# A nanobody against a GldM C-terminal domain-containing protein

Exposed hydrophobic side chains invite a binder, but when they lie among lysines and polar groups, covering them means satisfying their neighbors too. This site, formed from strands and loops, poses that problem. The target is a gliding motility-associated GldM C-terminal domain-containing protein from an unclassified Bacteroidota organism, possibly just one domain of it.

Target sequence: MKKIFIILAVMLAGYLPELNAQESKAPASCKVYLNDKVISDVTIADALAWTELTPPTVQCDDGKIYKLETFQINYLTLKPFMNKDFGIGEGGFPILARDAIKNGNVGDTVILKEVTYTDEKGNKNTLPIISIKLK

Starting nanobody: EVQLVESGGGTVQPGGSLRLSCEVSGTDVSLLITGWDRQAPGKQRELVATIIDEDRIGYADSVKGRFAISRDKDKNTVYLEMNNLKPEDTAVYYCDVIPLYYGGPLRGRSWGQGTQVTVSS

The two are predicted to dock like this:
């Protein structure tokens, strides 16, 4: 019980000064890459190369490279007409999403929502929605 | 930030027509994949119509030939013309948007609050 109170007190005290001092910094501009290509312009083969061992990277204005961590994924096609929700990816595409991409067509759209990475300070950041047109 | 305002819903008799509008602010509508979803009570939300760009338009089989999606760049608005309405078209209709290109301006929620369409005899 005493250790829990100490942790809570330290977090509150440490948080207040830090919040006042660091508020208002504009979000960094970030781009996402798979290998050497911006992720929005990839082939079906390139999209399927995304694995936990070769995850997309995030490059921001700070000059640092981060790993893309989690995302929600939809797959939009016009033939057949559907927008399929494949759930959450962690380090790689869910199996059913990979199958859809493998059997997909040039021009199909992969949509990533709630895309996250962790910066060097340990803060979790969310990127704008990413649309990937398969080539 | 992108904001969406749907309008044009209402109550009509079977065979009637309605025009839904989705006014987009915060970005140019031509930078978005835009569309309409609907959700009837107790049912899953379903895709109704989508414009990816001027040459790529899709419709659900249940509305093909009766509904027409379009957009007006001058008014920055997406439309859904609904003709020959049927009771099964009764639902809340949502304007839905996704960036056309990577890095588009869309953050947060990608759909509006919805507009009710009721088809009853």
């Amino acid at each position: 019980m005493k250790k829990i109170f100490i942790i809570l007190a330290v977090m509150l005290a440490g948080y207040l000064p830090e919040l006042n001092a660091q508020e208002s910094k504009a979000p960094a501009s970030c781009k996402v890459y798979l290998n050497d290509k911006v992720i929005s312009d990839v082939t079906i083969a390139d999209a399927l190369a995304w694995t936990e061992l070769t995850p997309p990277t995030v490059q921001c204005d700070d000059g640092k490279i981060y790993k893309l961590e989690t995302f929600q994924i939809n797959y939009l096609t016009l033939k057949p007409f559907m927008n399929k929700d494949f759930g959450i990816g962690e380090g790689g595409f869910p199996i059913l999403a990979r199958d859809a991409i493998k059997n997909g067509n040039v021009g199909d759209t992969v949509i990533l929502k709630e895309v996250t990475y962790t910066d060097e300070k340990g803060n979790k950041n969310t990127l704008p929605i990413i649309s990937i047109k398969l080539k | 930030e992108v904001q969406l305002v749907e309008s044009g819903g209402g109550t009509v008799q079977p065979g009637g027509s309605l025009r839904l509008s989705c006014e987009v602010s915060g970005t140019d509508v031509s930078l978005l994949i835009t569309g309409w979803d609907r959700q009837a009570p107790g049912k899953q939300r379903e895709l109704v119509a989508t414009i990816i760009d001027e040459d790529r338009i899709g419709y659900a089989d249940s509305v093909k030939g009766r509904f027409a999606i379009s957009r007006d760049k001058d008014k920055n608005t997406v439309y859904l013309e609904m003709n020959n309405l049927k009771p099964e078209d009764t639902a809340v209709y949502y304007c839905d948007v996704i960036p056309l290109y990577y890095g588009g301006p869309l953050r947060g929620r990608s759909w509006g609050q919805g507009t009710q369409v009721t088809v009853s005899s």

All structures and outcomes here come from computational prediction of the interface, not from measurement. Numbering runs sequentially along each chain and follows no antibody scheme. Each candidate changes the incumbent, the best nanobody so far, and is compared with it.

## The CDR3 tip and the Leu76–Phe81 patch

The first candidate is Tyr102→Glu. This CDR3 tyrosine lies against target Lys31, Val38, Ser40 and Ile130 and hydrogen-bonds to the backbone of Val32. Predicted binding is impaired. No reliable pose emerges, but glutamate probably cannot replace the ring's broad nonpolar surface, even with a lysine nearby.

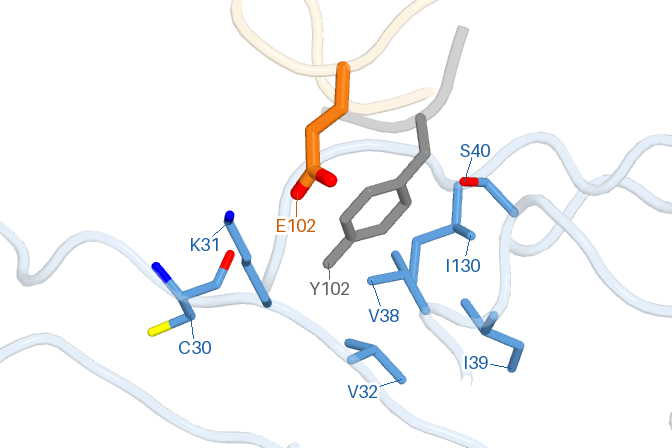
Tyr102→Glu overlaid on the incumbent's pose near Lys31, Val32 and Ile130, with the old side chain gray, the new one orange and target residues blue. Only one of the repeated predictions is pictured each time, with dashes for its possible hydrogen bonds; the text goes by what most predictions agree on, which may be fewer bonds.

Tyr59→Arg alters a CDR2 residue that only grazes target Phe81. The result is predicted to be about as tight a binder as the incumbent. Arginine grazes the same ring, suggesting that the tyrosine contributes little. The change is not kept.

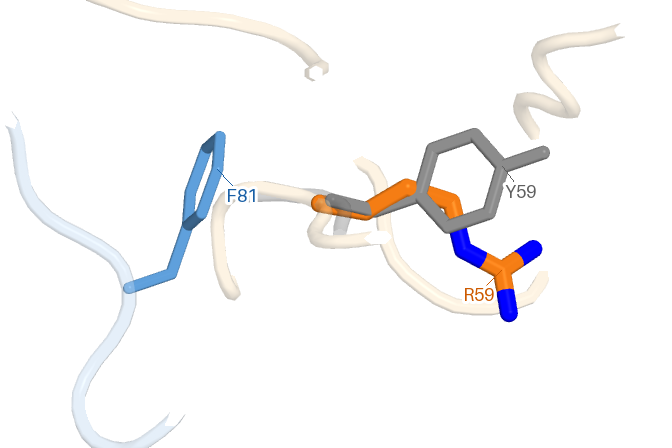
Tyr59→Arg beside target Phe81.

Thr50→Ala/Gly58→Met changes CDR2, where Thr50 rests on target Phe81 and Gly58 skims Leu78 and Phe81. The modelled interaction loses strength, and its geometry is uncertain. Alanine may cover less of Phe81, or methionine may crowd it.

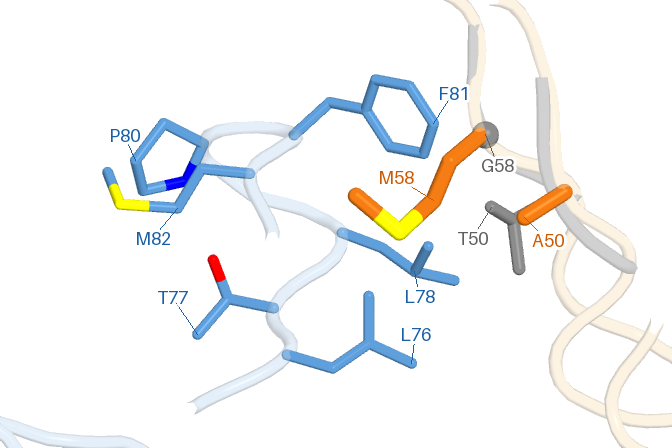
Thr50→Ala/Gly58→Met overlaid on the incumbent's pose near target Leu78 and Phe81.

Ile33→Leu rearranges a CDR1 side chain that meets target Leu76. The complex is predicted to bind much less tightly, with no dependable pose. Since the residues are isomers, shape or backbone preference is a likelier cause than hydrophobicity.

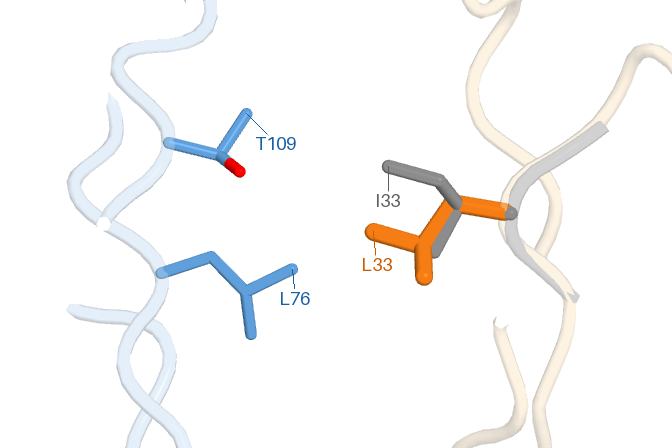
Ile33→Leu overlaid on the incumbent's pose near target Leu76 and Thr109.

Gly58→Asp adds a carboxylate where glycine skims target Leu78 and Phe81. Computed binding is severely impaired, and the nanobody cannot be placed with confidence. There may be little room for a side chain here, especially a charged one facing nonpolar groups.

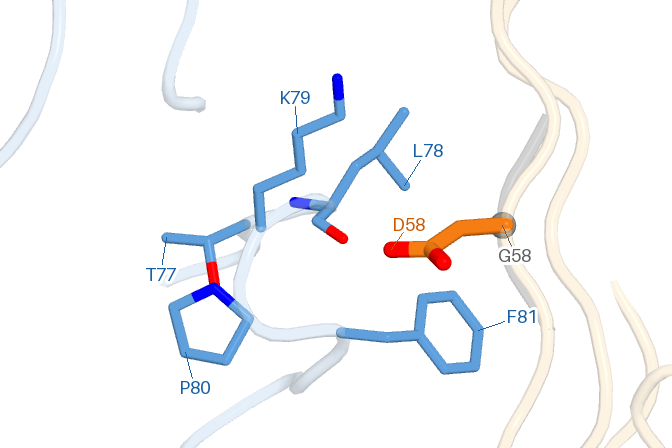
Gly58→Asp overlaid on the incumbent's pose near target Leu78 and Phe81.

## CDR3 and CDR2 across the hydrophobic surface

Tyr102→Thr puts a small polar residue in place of the ring that spans target Lys31, Val38, Ser40 and Ile130. This is predicted to be a far looser binder, of uncertain pose. Together with the glutamate result, it suggests that this incumbent depends on tyrosine's size and reach.

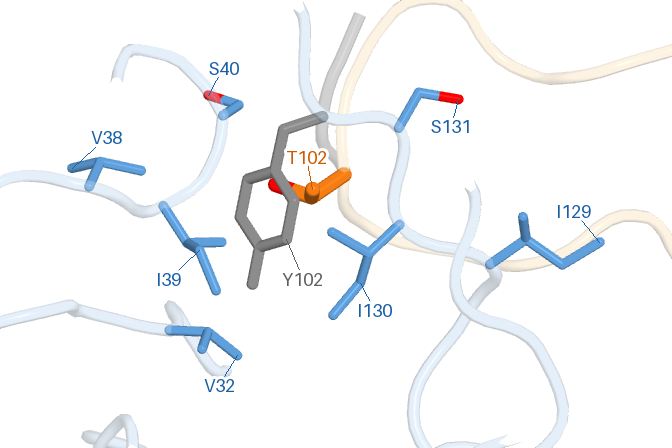
Tyr102→Thr overlaid on the incumbent's pose near target Val38, Ser40 and Ile130.

Gly58→Pro/Ile98→Val changes the glycine beside target Leu78 and Phe81 and a CDR3 residue resting on target Ile111. The predicted interaction loses much of its strength, and no trustworthy pose results. Proline restricts the backbone while valine shortens a hydrophobic contact, and either could be responsible.

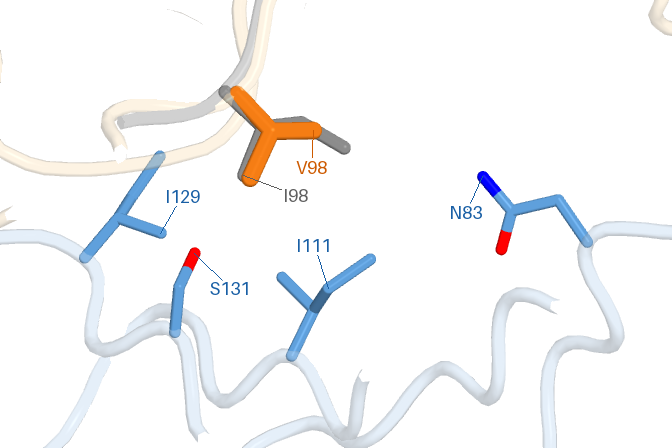
Ile98→Val overlaid on the incumbent's pose near target Ile111 and Ile129.

Leu106→Phe enlarges a CDR3 side chain lying on target Ile129. The complex is expected to bind less tightly. Its arrangement is doubtful, but a rigid ring may suit this spot less well than leucine does.

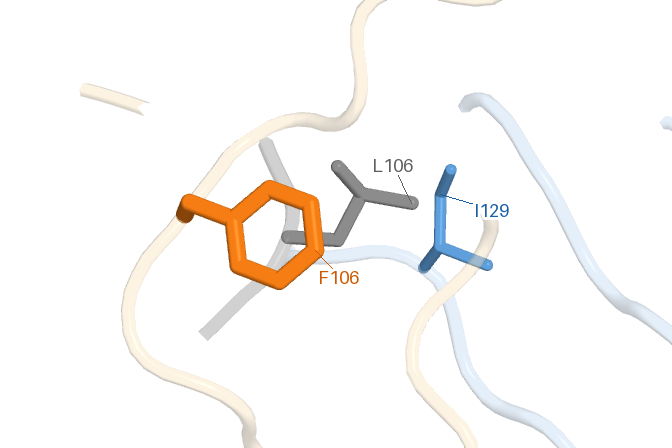
Leu106→Phe beside target Ile129.

Thr50→Phe/Ile98→Trp brings aromatic rings to the positions touching target Phe81 and Ile111, respectively. Predicted binding is greatly impaired, with no convincing pose. Crowding at either already occupied contact is plausible.

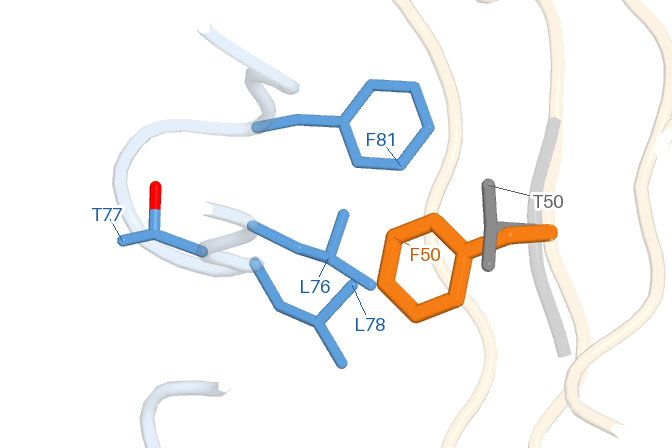
Thr50→Phe overlaid on the incumbent's pose near target Leu76, Leu78 and Phe81.

## Along the target's Thr126–Ser131 stretch

Arg107→Trp replaces a CDR3 residue that lies on target Pro128 and hydrogen-bonds to the backbone of Thr126. The result is predicted to be a tighter binder and becomes the incumbent. Tryptophan spreads over target Lys25, Thr126, Leu127 and Pro128. Its flat ring probably suits the proline and the lysine's hydrocarbon stem, and it removes a positive charge near that lysine.

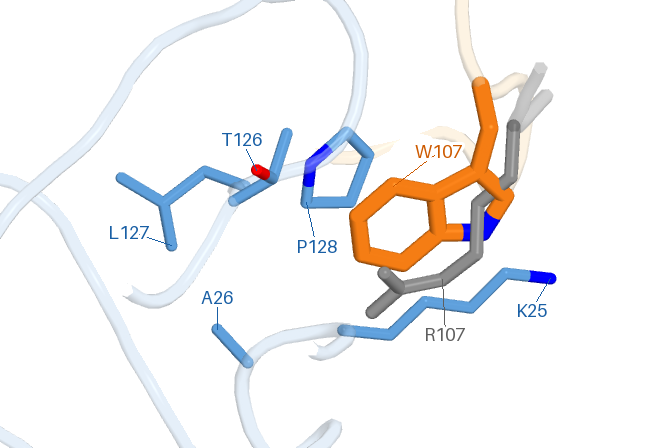
Arg107→Trp among target Lys25, Thr126, Leu127 and Pro128.

Pro99→Leu/Leu100→Phe changes adjacent CDR3 residues. Pro99 sits on target Ile129 and makes a hydrogen bond involving the backbone with Ser131, which Leu100 only brushes. The modelled interaction weakens sharply and has no reliable pose. Losing proline may loosen the loop, although the added ring could also be at fault.

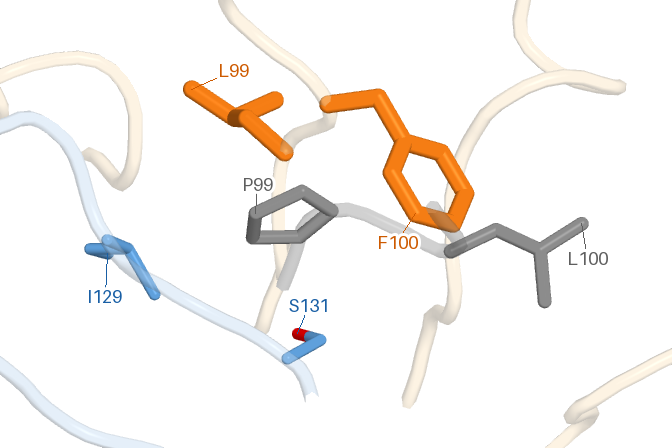
Pro99→Leu/Leu100→Phe overlaid on the incumbent's pose near target Ile129 and Ser131.

Tyr101→Arg replaces another CDR3 residue in faint contact with target Ser131. The complex is predicted to bind about as tightly as before. Arginine remains equally peripheral, which probably explains the tolerance, and Tyr101 stays.

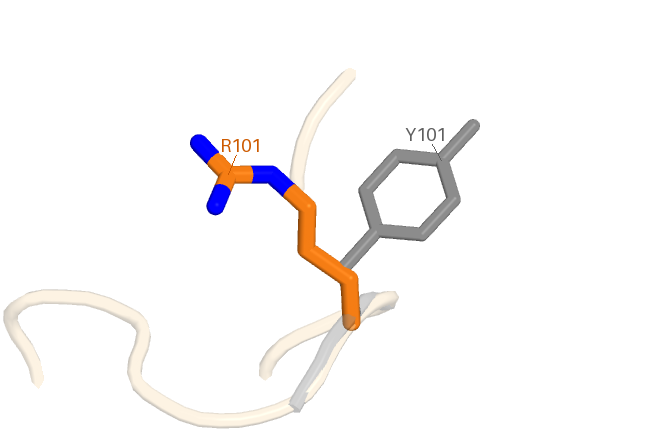
Tyr101→Arg, with no target residue near enough to be drawn.

Tyr59→Leu/Leu100→Asn alters residues that graze target Phe81 and Ser131, respectively. Predicted binding is improved, and both changes are carried forward alongside Trp107. The new side chains remain marginal, but other contacts move. Binder Tyr101 now packs against and hydrogen-bonds to target Thr109, binder Ile52 regains contact with Leu76, and binder Tyr102 leaves Ile130. The benefit therefore seems indirect, and neither change can claim it alone.

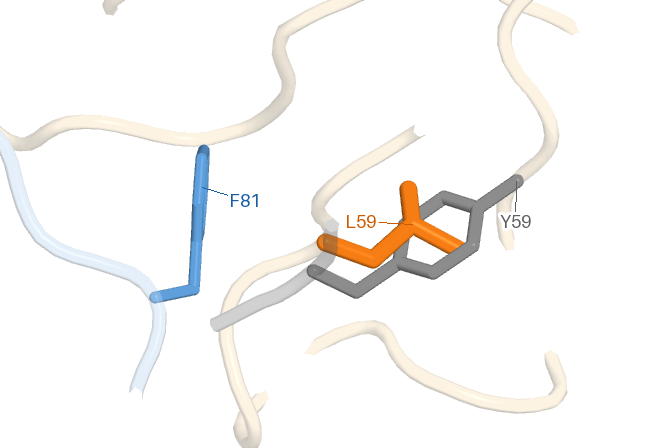
Tyr59→Leu beside target Phe81.

## The CDR2 rim and the CDR3 contacts at Pro128 and Ile129

In Leu59→Phe/Leu106→Gly, the first leucine grazes target Phe81, while the second now shares a backbone hydrogen bond with target Ile129. This is predicted to be a much looser binder, with no assured pose. Glycine could still form that bond, but its flexibility may disfavor the pairing. The phenylalanine may also contribute.

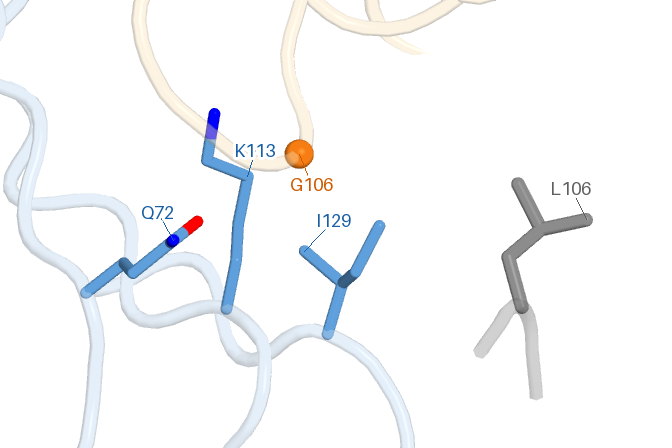
Leu106→Gly overlaid on the incumbent's pose near target Lys113 and Ile129.

Leu106→Trp/Trp107→Leu swaps neighbors. Leu106 pairs with the backbone of target Ile129, and Trp107 covers target Lys25 and Thr126 through Pro128, now also hydrogen-bonding to the Thr126 backbone. The computed interaction loses a great deal of strength. The pose shifts, with Trp106 on target Ala26 and Pro128 and Leu107 taking over the bond to Ile129. Binder Ile33 and Tyr102 pick up contacts, but Ile52 leaves target Leu76 and Tyr101 leaves Thr109. The loop appears to slip out of register.

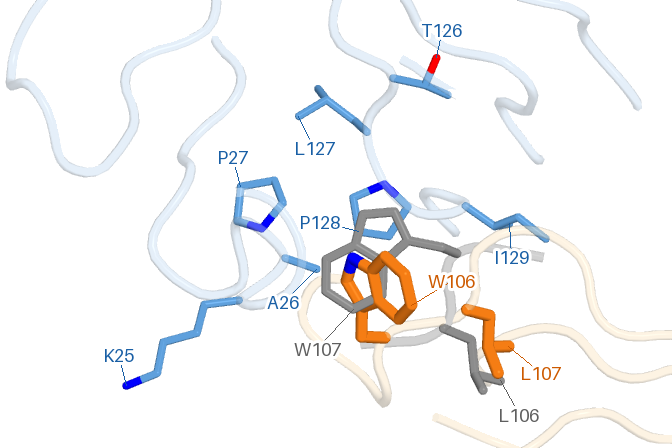
Leu106→Trp/Trp107→Leu near target Ala26, Pro128 and Ile129.

Ile52→Met/Leu59→Trp changes CDR2, where Ile52 lies on target Leu76 and Leu78 and Leu59 grazes Phe81. The complex is predicted to bind far less tightly. Both replacements keep those partners, yet binder Tyr101 loses its hold on target Thr109 and Ser131. A disturbance in CDR2 may thus reach CDR3, though its source is unresolved.

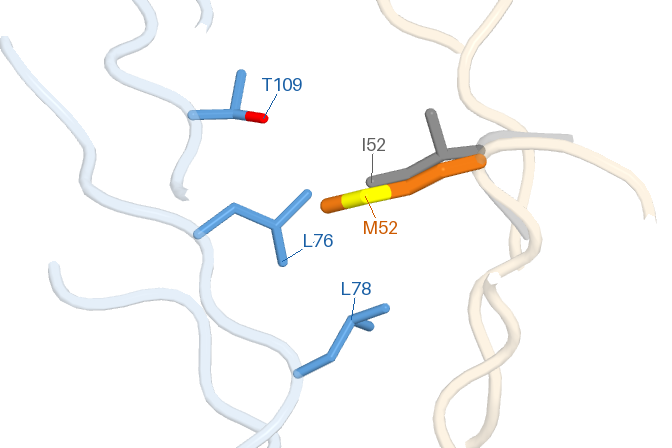
Ile52→Met near target Leu76, Leu78 and Thr109.

Leu59→Glu places a negative charge at the position grazing target Phe81. Modelled binding is strongly impaired. Glutamate still only grazes the ring, but the pose moves. The local contacts do not explain so large a loss where arginine was tolerated in an earlier incumbent.

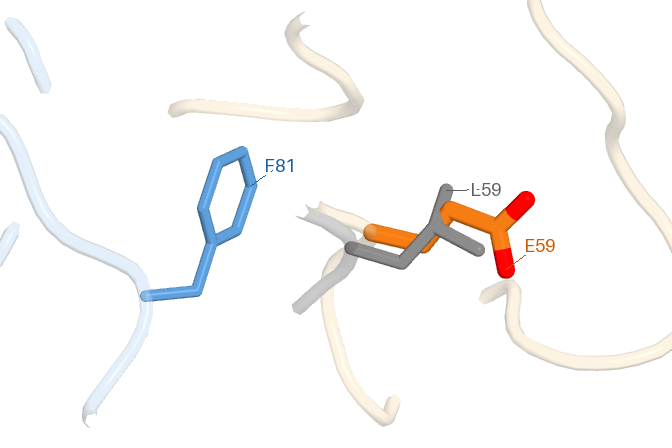
Leu59→Glu beside target Phe81.

Pro105→Trp replaces a CDR3 proline resting on target Pro128. The result is predicted to be a far looser binder, and its placement is unreliable. The loop may need proline's constraint, or may lack room for another large ring.

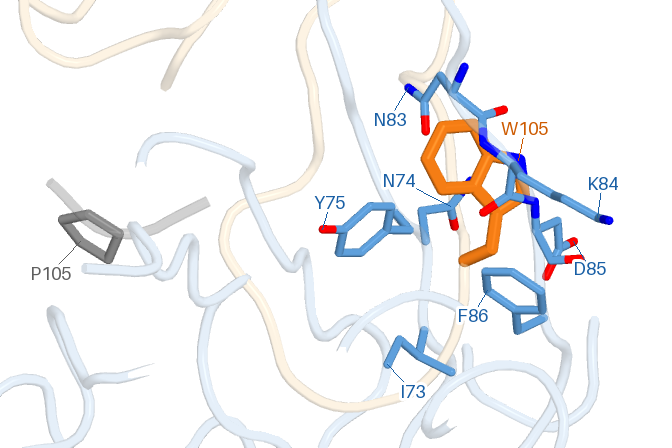
Pro105→Trp overlaid on the incumbent's pose near target Tyr75, Asn83 and Phe86.

## The interface as a whole

The best design carries Tyr59→Leu/Leu100→Asn/Arg107→Trp. It is predicted to bind far better than the starting nanobody, although its modelled interface is only moderately certain.

Final nanobody: EVQLVESGGGTVQPGGSLRLSCEVSGTDVSLLITGWDRQAPGKQRELVATIIDEDRIGLADSVKGRFAISRDKDKNTVYLEMNNLKPEDTAVYYCDVIPNYYGGPLWGRSWGQGTQVTVSS

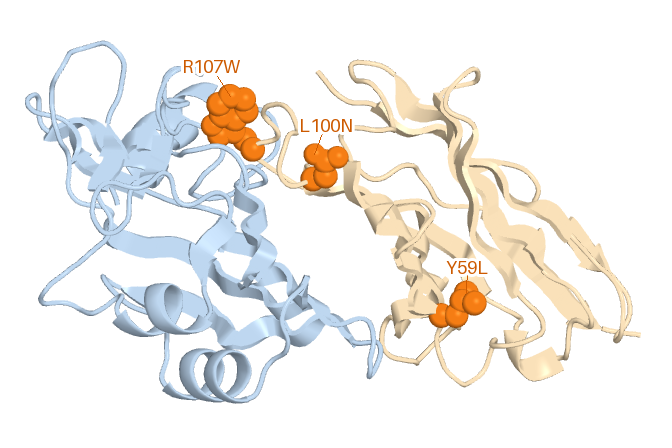
The final complex, with the target pale blue, the binder pale orange and the side chains that differ from the start as orange spheres.

The predictions favor compact, largely nonpolar side chains over the target's hydrophobic patch: framework Leu47 and CDR2 Thr50 on target Phe81, binder Ile52 on target Leu76 and Leu78, and binder Ile98 on target Ile111. In CDR3 they favor prolines at 99 and 105, Leu106 paired with the backbone of target Ile129, and Tyr101 reaching target Thr109 and Ser131 through Lys133. The clearest single gain is a broad aromatic ring at binder position 107, covering target Lys25 and Thr126 through Pro128. Leu59 and Asn100 are favored as a pair.

The predictions also argue for retaining binder Ile33, Gly58 and Tyr102, whose replacement proves costly in the starting design even though none is a main contact in the final model. They disfavor acidic residues at binder positions 58, 59 and 102, and moving the tryptophan to 106. Above all, they caution against treating hydrophobic bulk as a general remedy, since of all the added rings only the one at position 107 comes with a predicted gain.